The starting design is an antibody Fv that sits on a mostly helical surface of a helix-turn-helix domain-containing protein from Muribaculaceae. Its heavy chain (HC) makes most of the contacts, supported by the light chain (LC). All structures and effects described here are a structural model's predictions, plausible but unverified by experiment.

Target sequence: MRKFKGVAEPLGTGLSHEETLLLLNAGYDVGEIAATKGIKERTVYGHIAGLIRDDKLSDFSSVITREQYLRVMAVAKENPEEMYTILADEMPPGLPGVALAISDYLLRQKDK

Starting design: VH: QVQLQESGPGLVKPSETLSLTCTVSGFPVDFHNVHWVRQAPGKGLEWLGVILMTGNTHYNTPFTSRLTISVDTSKNQFSLKLSSVTAADTAVYYCARAVNGAFDHWGQGTLVTVSS VL: EIVLTQSPDFQSVTPKEKVTITCRASQSVDTNLHWYQQKPDQSPKLLIKHAMFRASGIPSRFSGSGSGTDFTLTINSLEAEDAATYYCQQGYSRPTTFGQGTKLEIK

Co-folded model of the target and the binder:
């Protein structure tokens, strides 16, 4: 059983993206967050997509694999209008929404 | 194990270009952001810039005309070039990996002295 | 640009005492505020990330708190090896910035 660093258990009963961000910043991955909060990974991915859209999360290494990230970048370059549909056939539930948020975030960073 | 190590000449003449390399291991260079930070002797830490995992760069305002940060993914190397140096550019130069805005691993630093 | 102001600049302290260092941001950085320890002739070492989480291998006597603009690093029961300069850093917006540093010495 992994100890939860710097975070008292339980964190509360909410599904808010602020709790998810707290756990991500503590070093927990999506599976650990889901287990800790007693929710589905799909729901954690939904929180993460919202955090990315709100510019609260910009490091994706604990959220997706490098292979998935490179796939997102390839689809964004080649087929941006079909990205969700393509990735939904290849990724776990919830992750395509994160991928769209990542793609949008990187485009906004390019414009700055 | 994540490691970063700076290298380059320790002495650079005024008006020339300072050129440094940061060699990394233990993480994929195309999936993390790497920053450059310097520290003049006896002074605080000064952020120079970042190269994002996309290859995009952002530089601190005083350096936008003189600084170039780049990456060679095949060599696991980041590079820093600072043109038109003066004695004010004498510092220890660090490369560092960032995770969500925190610098969790730093190179050992390399001192660059700008002197005739 | 977000200015980080540390207090105090310097403190001479007795071992086993509690030390408190503050960092104030000129505007909110949410919790994207981090603390580093730097000993002479060494690289900075991450102590506390995101206001309150100890980095790997950091002793439990180090703790952090705060959000928004006001942040605190606390060393409970100071050890001789904690003599160093301490910096806060915000990762909330570019350019990322550091506080001016707080030097701790042992009496």
């Amino acid at each position: 059983m992994r100890k939860f660093k710097g975070v008292a258990e339980p964190l509360g009963t909410g599904l808010s993206h602020e709790e998810t961000l707290l756990l991500l910043n503590a070093g927990y991955d999506v599976g650990e967050i889901a287990a800790t909060k007693g929710i589905k990974e799909r729901t954690v991915y939904g929180h993460i997509a919202g955090l990315i859209r709100d510019d609260k999360l910009s490091d994706f290494s604990s959220v997706i694999t490098r292979e998935q990230y490179l796939r997102v970048m390839a689809v964004a370059k080649e087929n941006p209008e079909e990205m969700y549909t393509i990735l939904a056939d290849e990724m776990p539930p919830g992750l395509p929404g994160v991928a769209l948020a990542i793609s949008d975030y990187l485009l906004r960073q390019k414009d700055k | 194990q994540v490691q970063l190590q700076e290298s380059g000449p320790g002495l650079v003449k005024p008006s020339e270009t300072l050129s440094l390399t940061c060699t990394v291991s233990g993480f994929p260079v195309d999936f993390h952001n790497v920053h450059w930070v310097r520290q003049a002797p006896g002074k605080g830490l000064e952020w120079l810039g970042v190269i994002l995992m996309t290859g995009n760069t952002h530089y601190n305002t005083p350096f936008t005309s003189r600084l170039t940060i780049s990456v060679d993914t095949s060599k696991n190397q980041f590079s820093l070039k600072l043109s038109s140096v003066t004695a004010a550019d004498t510092a220890v130069y660090y490369c560092a990996r960032a995770v969500n805005g925190a610098f969790d691993h730093w190179g050992q630093g390399t001192l660059v002295t700008v002197s005739s | 640009e977000i200015v980080l102001t540390q207090s105090p600049d310097f403190q001479s302290v007795t071992p086993k005492e509690k030390v408190t260092i503050t960092c104030r941001a000129s505007q909110s950085v949410d919790t994207n505020l981090h603390w580093y320890q730097q000993k002479p002739d060494q690289s900075p070492k991450l102590l506390i990330k995101h206001a309150m989480f100890r980095a790997s291998g950091i002793p439990s006597r180090f703790s952090g708190s705060g959000s928004g603009t006001d942040f605190t690093l606390t060393i409970n029961s100071l050890e001789a090896e904690d003599a160093a300069t301490y910096y806060c850093q915000q990762g909330y917006s570019r350019p990322t910035t550091f506080g001016q540093g707080t030097k701790l010495e042992i009496k």

Residues are numbered sequentially along each chain. In CDR-H1, HC Pro28 rests against target Arg66, HC Asp30 forms a salt bridge with that arginine, and HC Phe31 lies across target Ser61, Ile64, Thr65, Arg66 and Tyr69. In CDR-H2, HC Met53 meets target Phe60 and Tyr69, while HC Val99 and Asn100 of CDR-H3 gather around target Asp59. In CDR-L2, LC His50 touches target Asn25, and LC Phe53 covers a patch that includes target Leu22, Asn25 and Ala26. Each step is compared with the parent sequence, the best design up to that point.

## Step 1: HC Val99His/LC Lys49Trp

The HC Val99His/LC Lys49Trp variant is predicted to reduce affinity greatly. In the parent sequence, HC Val99 leans on target Asp59, and the framework residue LC Lys49 grazes target Asn25, Ala26 and Gly27. The variant cannot be placed reliably on the target. Two bulky rings may crowd the interface, but their effects cannot be separated, and neither is kept.

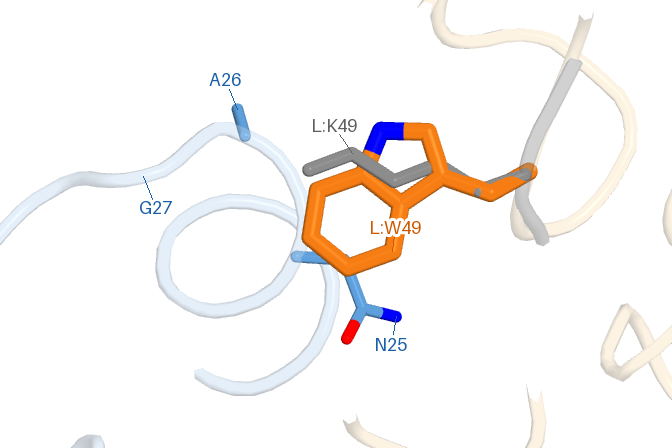
LC Lys49Trp beside target Asn25, Ala26 and Gly27, with the old side chain gray, the new one orange and target residues blue. Throughout, dashed lines are the polar contacts of just the one model drawn; the text counts only contacts that most of the models share.

## Step 2: HC Leu52Arg

Engineered into the parent sequence, HC Leu52Arg leaves predicted binding about the same. Both side chains only brush target Gln109, suggesting that this CDR-H2 position is peripheral enough to tolerate a charge. HC His32 gains a contact with target Ser61 without evident benefit, and the leucine stays.

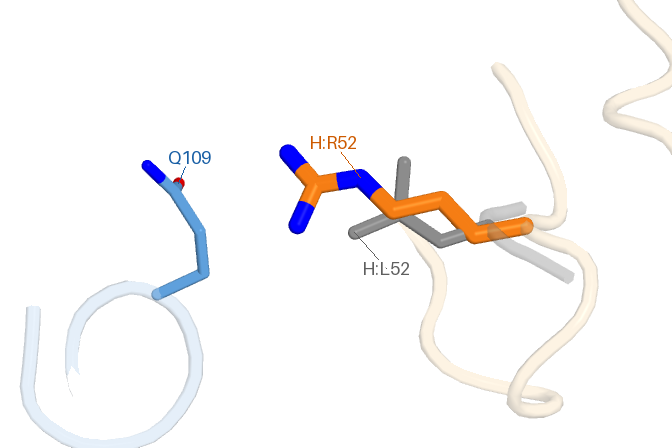
HC Leu52Arg beside target Gln109.

## Step 3: HC Phe31Asn/HC Asn100Lys

Should HC Phe31Asn/HC Asn100Lys be adopted, the target is expected to be held far more weakly. The changes remove both the ring lying against target Arg66 and Tyr69 and the asparagine hydrogen-bonded to target Asp59, and no dependable pose emerges. Either loss could be responsible, and offering the aspartate a positive charge does not save the pair, which is dropped.

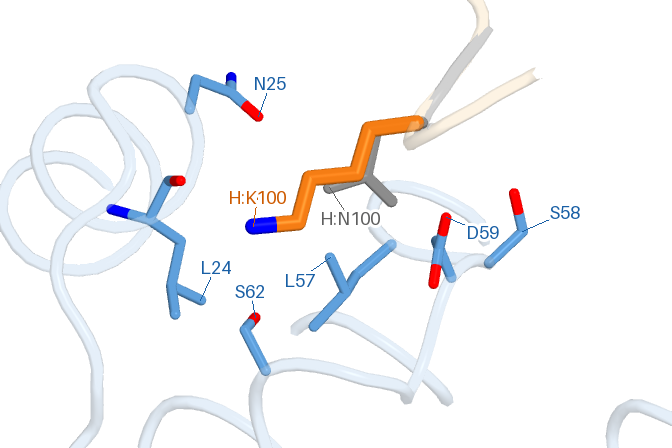
HC Asn100Lys laid onto the parent's pose, near target Asn25, Leu57, Asp59 and Ser62.

## Step 4: HC Ala98Ser

In the modelled complex, HC Ala98Ser is an affinity-enhancing change. Alanine and serine alike make only glancing contact with target Asp59, so the contacts do not explain the gain. The small hydroxyl may help support the shape of CDR-H3. Ser98 joins the parent sequence.

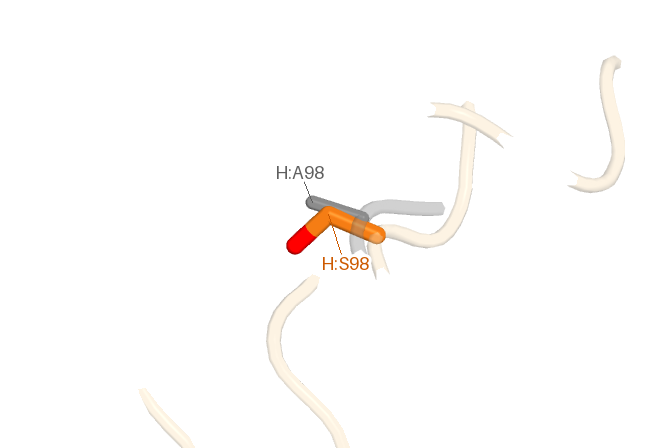
HC Ala98Ser, with no target residue close enough to be drawn.

## Step 5: HC Asn100Asp/LC Phe53Trp

Built into the parent sequence, HC Asn100Asp/LC Phe53Trp loosens predicted binding. HC Asp100 keeps the hydrogen bond from its backbone to target Asp59 but brings two negative charges close together. LC Trp53 rests on target Ala26 alone, where phenylalanine also reaches Leu22 and Asn25. Repulsion, lost packing or both may outweigh a new hydrogen bond between LC His50 and target Asn25. The pair is not carried forward.

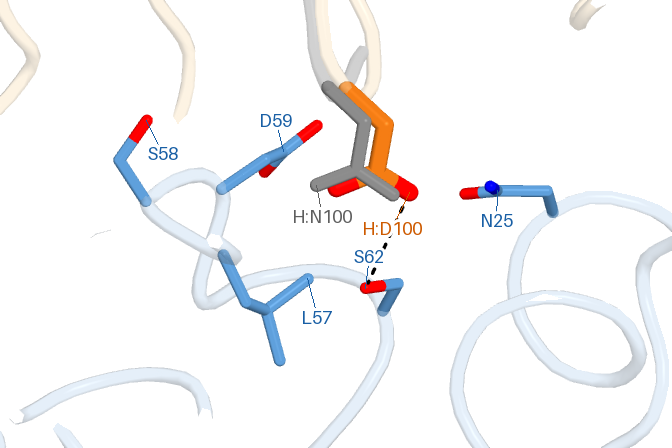
HC Asn100Asp near target Asn25, Leu57, Ser58, Asp59 and Ser62.

## Step 6: HC Asn100Tyr

With HC Asn100Tyr, the target is predicted to be held much more weakly. The parent's asparagine sits close enough to bond through its backbone to target Asp59, whereas the tyrosine variant has no trustworthy placement. A large ring probably does not fit where the loop approaches the target so closely. Asn100 remains.

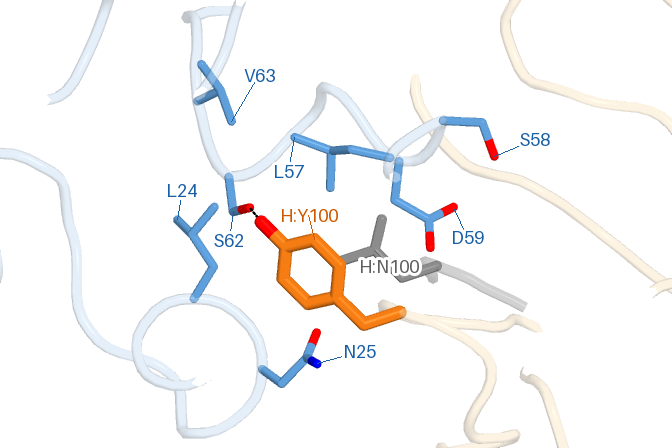
HC Asn100Tyr among target Leu24, Asn25, Asp59, Ser62 and Val63.

## Step 7: HC Pro28Tyr/LC Phe53Trp

The HC Pro28Tyr/LC Phe53Trp variant enhances computed affinity. HC Tyr28 lies against target Arg66 as proline does, and an aromatic face can offer arginine's flat guanidinium group a broader surface. LC Trp53 again keeps target Ala26 while giving up packing against Leu22 and Asn25. This step alone cannot divide the credit, and both changes enter the parent sequence.

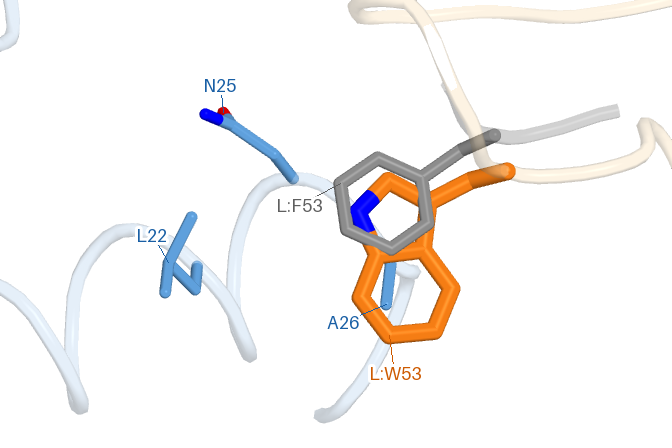
LC Phe53Trp beside target Leu22, Asn25 and Ala26.

## Step 8: HC Asp30Gln

Introducing HC Asp30Gln sharply loosens modelled binding. Aspartate forms a salt bridge with target Arg66, which glutamine, although polar, has no charge to reproduce. The variant finds no convincing pose, suggesting that the charge pair helps anchor CDR-H1. Asp30 is retained.

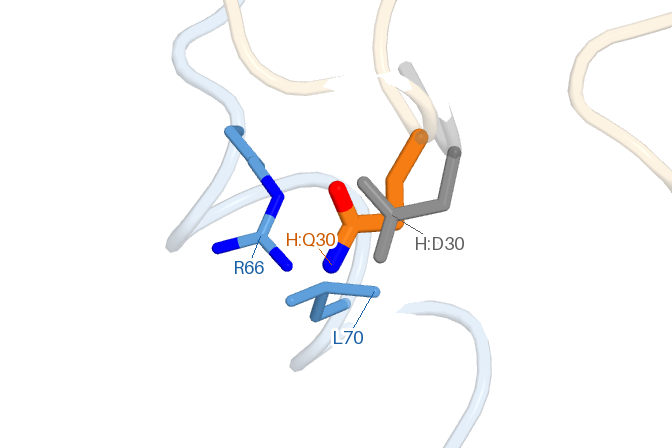
HC Asp30Gln laid onto the parent's pose, near target Arg66 and Leu70.

## Step 9: LC Trp53Phe

Should LC Trp53Phe be adopted, the target is expected to be held more tightly. Phenylalanine regains target Leu22 while keeping Ala26, so the smaller ring seems to fit this helical patch better. It is carried forward. The new parent sequence differs from the step 4 design only by HC Pro28Tyr, which identifies the tyrosine as the helpful change in step 7.

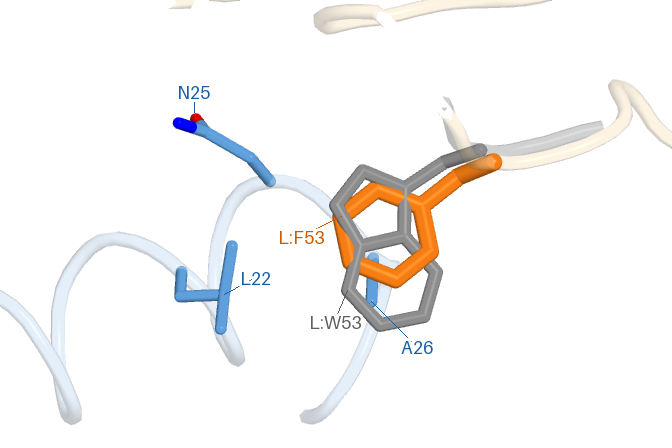
LC Trp53Phe beside target Leu22, Asn25 and Ala26.

## Step 10: HC Val99Arg/LC Phe53Glu

In the modelled complex, HC Val99Arg/LC Phe53Glu is strongly affinity-reducing. HC Arg99, like the parent's valine, only skims target Asp59 and forms no salt bridge. LC Glu53 loses target Leu22 and scarcely reaches Ala26. A carboxylate is a poor substitute for a ring on this nonpolar patch, although the arginine may also contribute to the loss. Both are discarded.

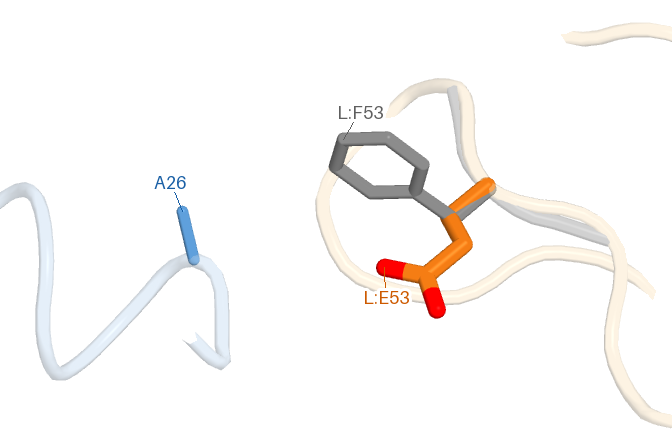
LC Phe53Glu near target Ala26, with the parent binder laid onto the variant's pose.

## Step 11: HC His32Thr/LC Lys49Met

Engineered into the parent sequence, HC His32Thr/LC Lys49Met greatly loosens predicted binding. HC His32 presses against target Ser61 and hydrogen-bonds to it, while the shorter threonine makes no lasting target contact. LC Met49 keeps a faint touch on target Asn25 but loses those on Ala26 and Gly27. The histidine's loss looks the likelier cause, though it is not tested alone. Neither change is kept.

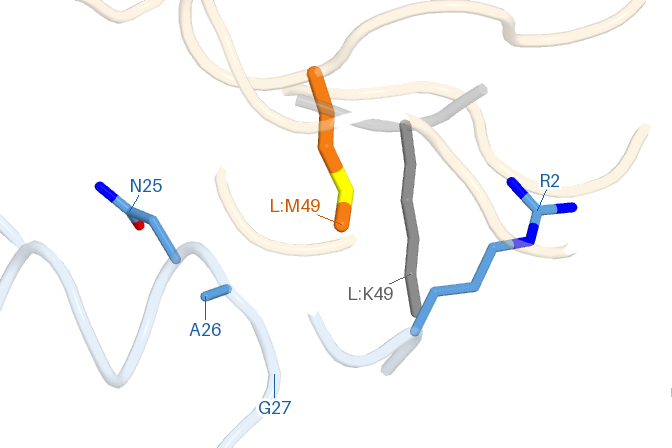
LC Lys49Met near target Arg2, Asn25, Ala26 and Gly27.

## Step 12: HC Ser98His

With HC Ser98His, the target is predicted to be held far more weakly. Either residue hardly reaches target Asp59, but contacts shift elsewhere. HC Asn100 loses the hydrogen bond from its own backbone to Asp59, instead lying against that residue and bonding to the target's backbone there. HC Asn56 also gains a hydrogen bond to the backbone of target Gln109. The larger side chain may distort CDR-H3 at a cost these new contacts cannot repay. Ser98 stays.

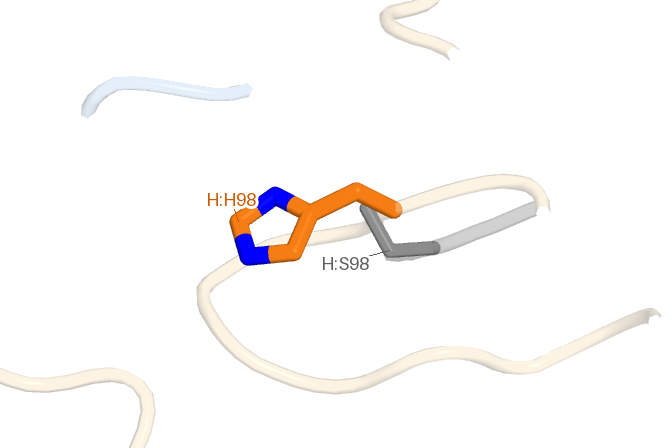
HC Ser98His, with no target residue near enough to be shown.

## Step 13: HC Val99Ile/LC Pro95Ile

The HC Val99Ile/LC Pro95Ile variant is predicted to enhance affinity. HC Ile99 keeps valine's branched, nonpolar character and lightly touches target Ser61 as well as Asp59. LC position 95 has no persistent target contact before or after, so any effect there is probably indirect, perhaps through the shape of CDR-L3. These small differences do not settle which change helps, and both join the parent sequence.

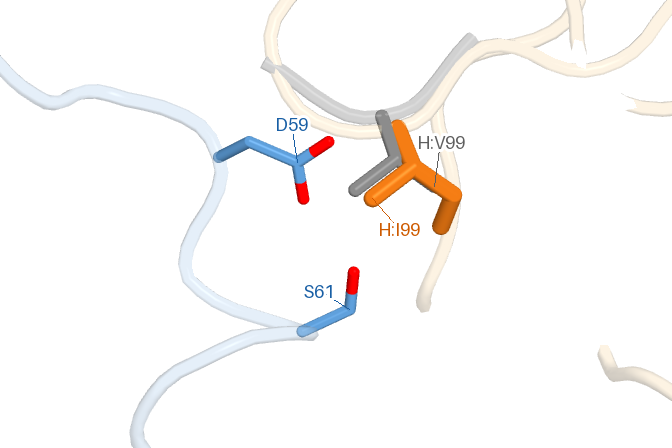
HC Val99Ile beside target Asp59 and Ser61.

## Step 14: HC Asp30Tyr

Placed in the parent sequence, HC Asp30Tyr severely loosens computed binding. The charge that pairs with target Arg66 is gone, and the model cannot settle on a bound arrangement. Since both an amide and an aromatic ring fare badly here, negative charge is probably what matters. The aspartate remains.

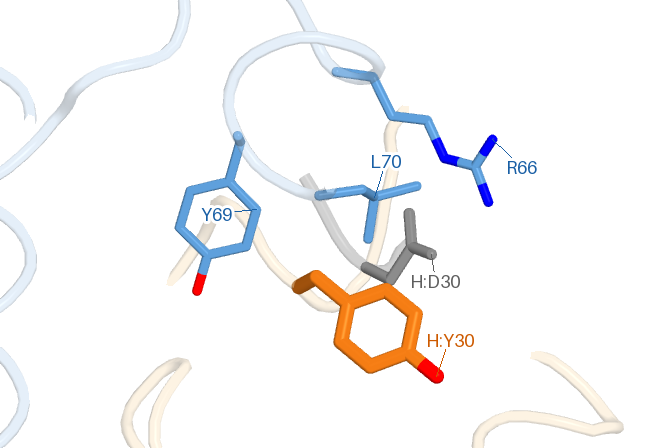
HC Asp30Tyr near target Arg66, Tyr69 and Leu70.

## Step 15: LC His50Leu

Should LC His50Leu be adopted, the target is expected to be held much more weakly. Leucine still lies against target Asn25 but offers its amide no polar partner. Elsewhere, HC Ile99 settles against target Asp59 while HC Asn100 loses a hydrogen bond to target Ser62. The cost may reflect both poorer local chemistry and a shift in CDR-H3. His50 is retained.

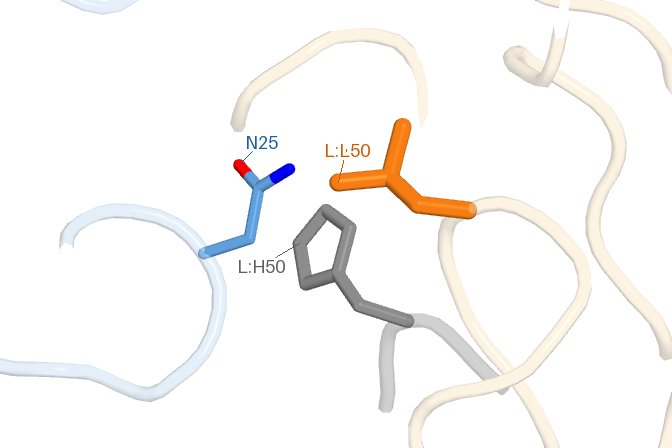
LC His50Leu beside target Asn25.

## The resulting design

The best design is the step 13 variant, predicted to bind far better than the start. It carries HC Pro28Tyr/HC Ala98Ser/HC Val99Ile/LC Pro95Ile.

Final design: VH: QVQLQESGPGLVKPSETLSLTCTVSGFYVDFHNVHWVRQAPGKGLEWLGVILMTGNTHYNTPFTSRLTISVDTSKNQFSLKLSSVTAADTAVYYCARSINGAFDHWGQGTLVTVSS VL: EIVLTQSPDFQSVTPKEKVTITCRASQSVDTNLHWYQQKPDQSPKLLIKHAMFRASGIPSRFSGSGSGTDFTLTINSLEAEDAATYYCQQGYSRITTFGQGTKLEIK

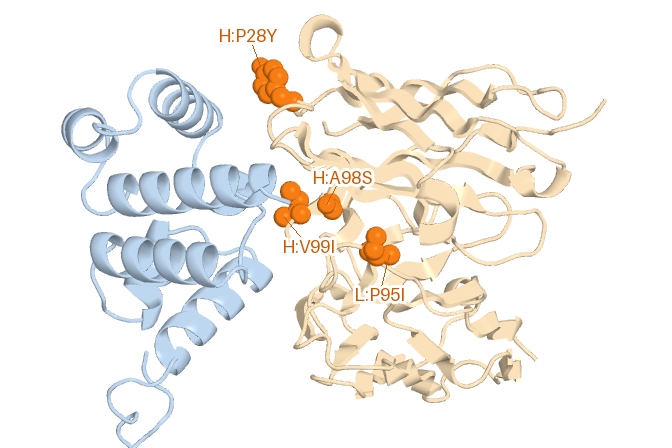
The whole final complex, with the target pale blue, the binder pale orange and side chains that differ from the start as orange spheres.

## What this target wants

Around target Arg66, the predictions favor a negative charge at HC 30, flanked by aromatic rings at HC Tyr28 and Phe31, with HC His32 reaching target Ser61. The evidence for Phe31 and His32 comes only from paired changes. HC Met53 against target Phe60 and Tyr69, and HC Thr54 against target Leu106, extend the interface, though neither is varied.

Near target Asp59 and Ser62, the model prefers a small serine at HC 98 and a compact, neutral asparagine at HC 100. A branched nonpolar residue appears to suit HC 99, where isoleucine is favored in combination with LC Ile95. On the target helix bearing Leu22, Asn25 and Ala26, it favors phenylalanine at LC 53 and a polar histidine at LC 50.

The predictions argue against removing the charge at HC 30, putting rings at HC 98 or 100, enlarging LC 53 to tryptophan, or replacing LC His50 with leucine. New charges at HC 99, HC 100 and LC 53 also call for caution, since each appears only in a pair of changes predicted to weaken binding.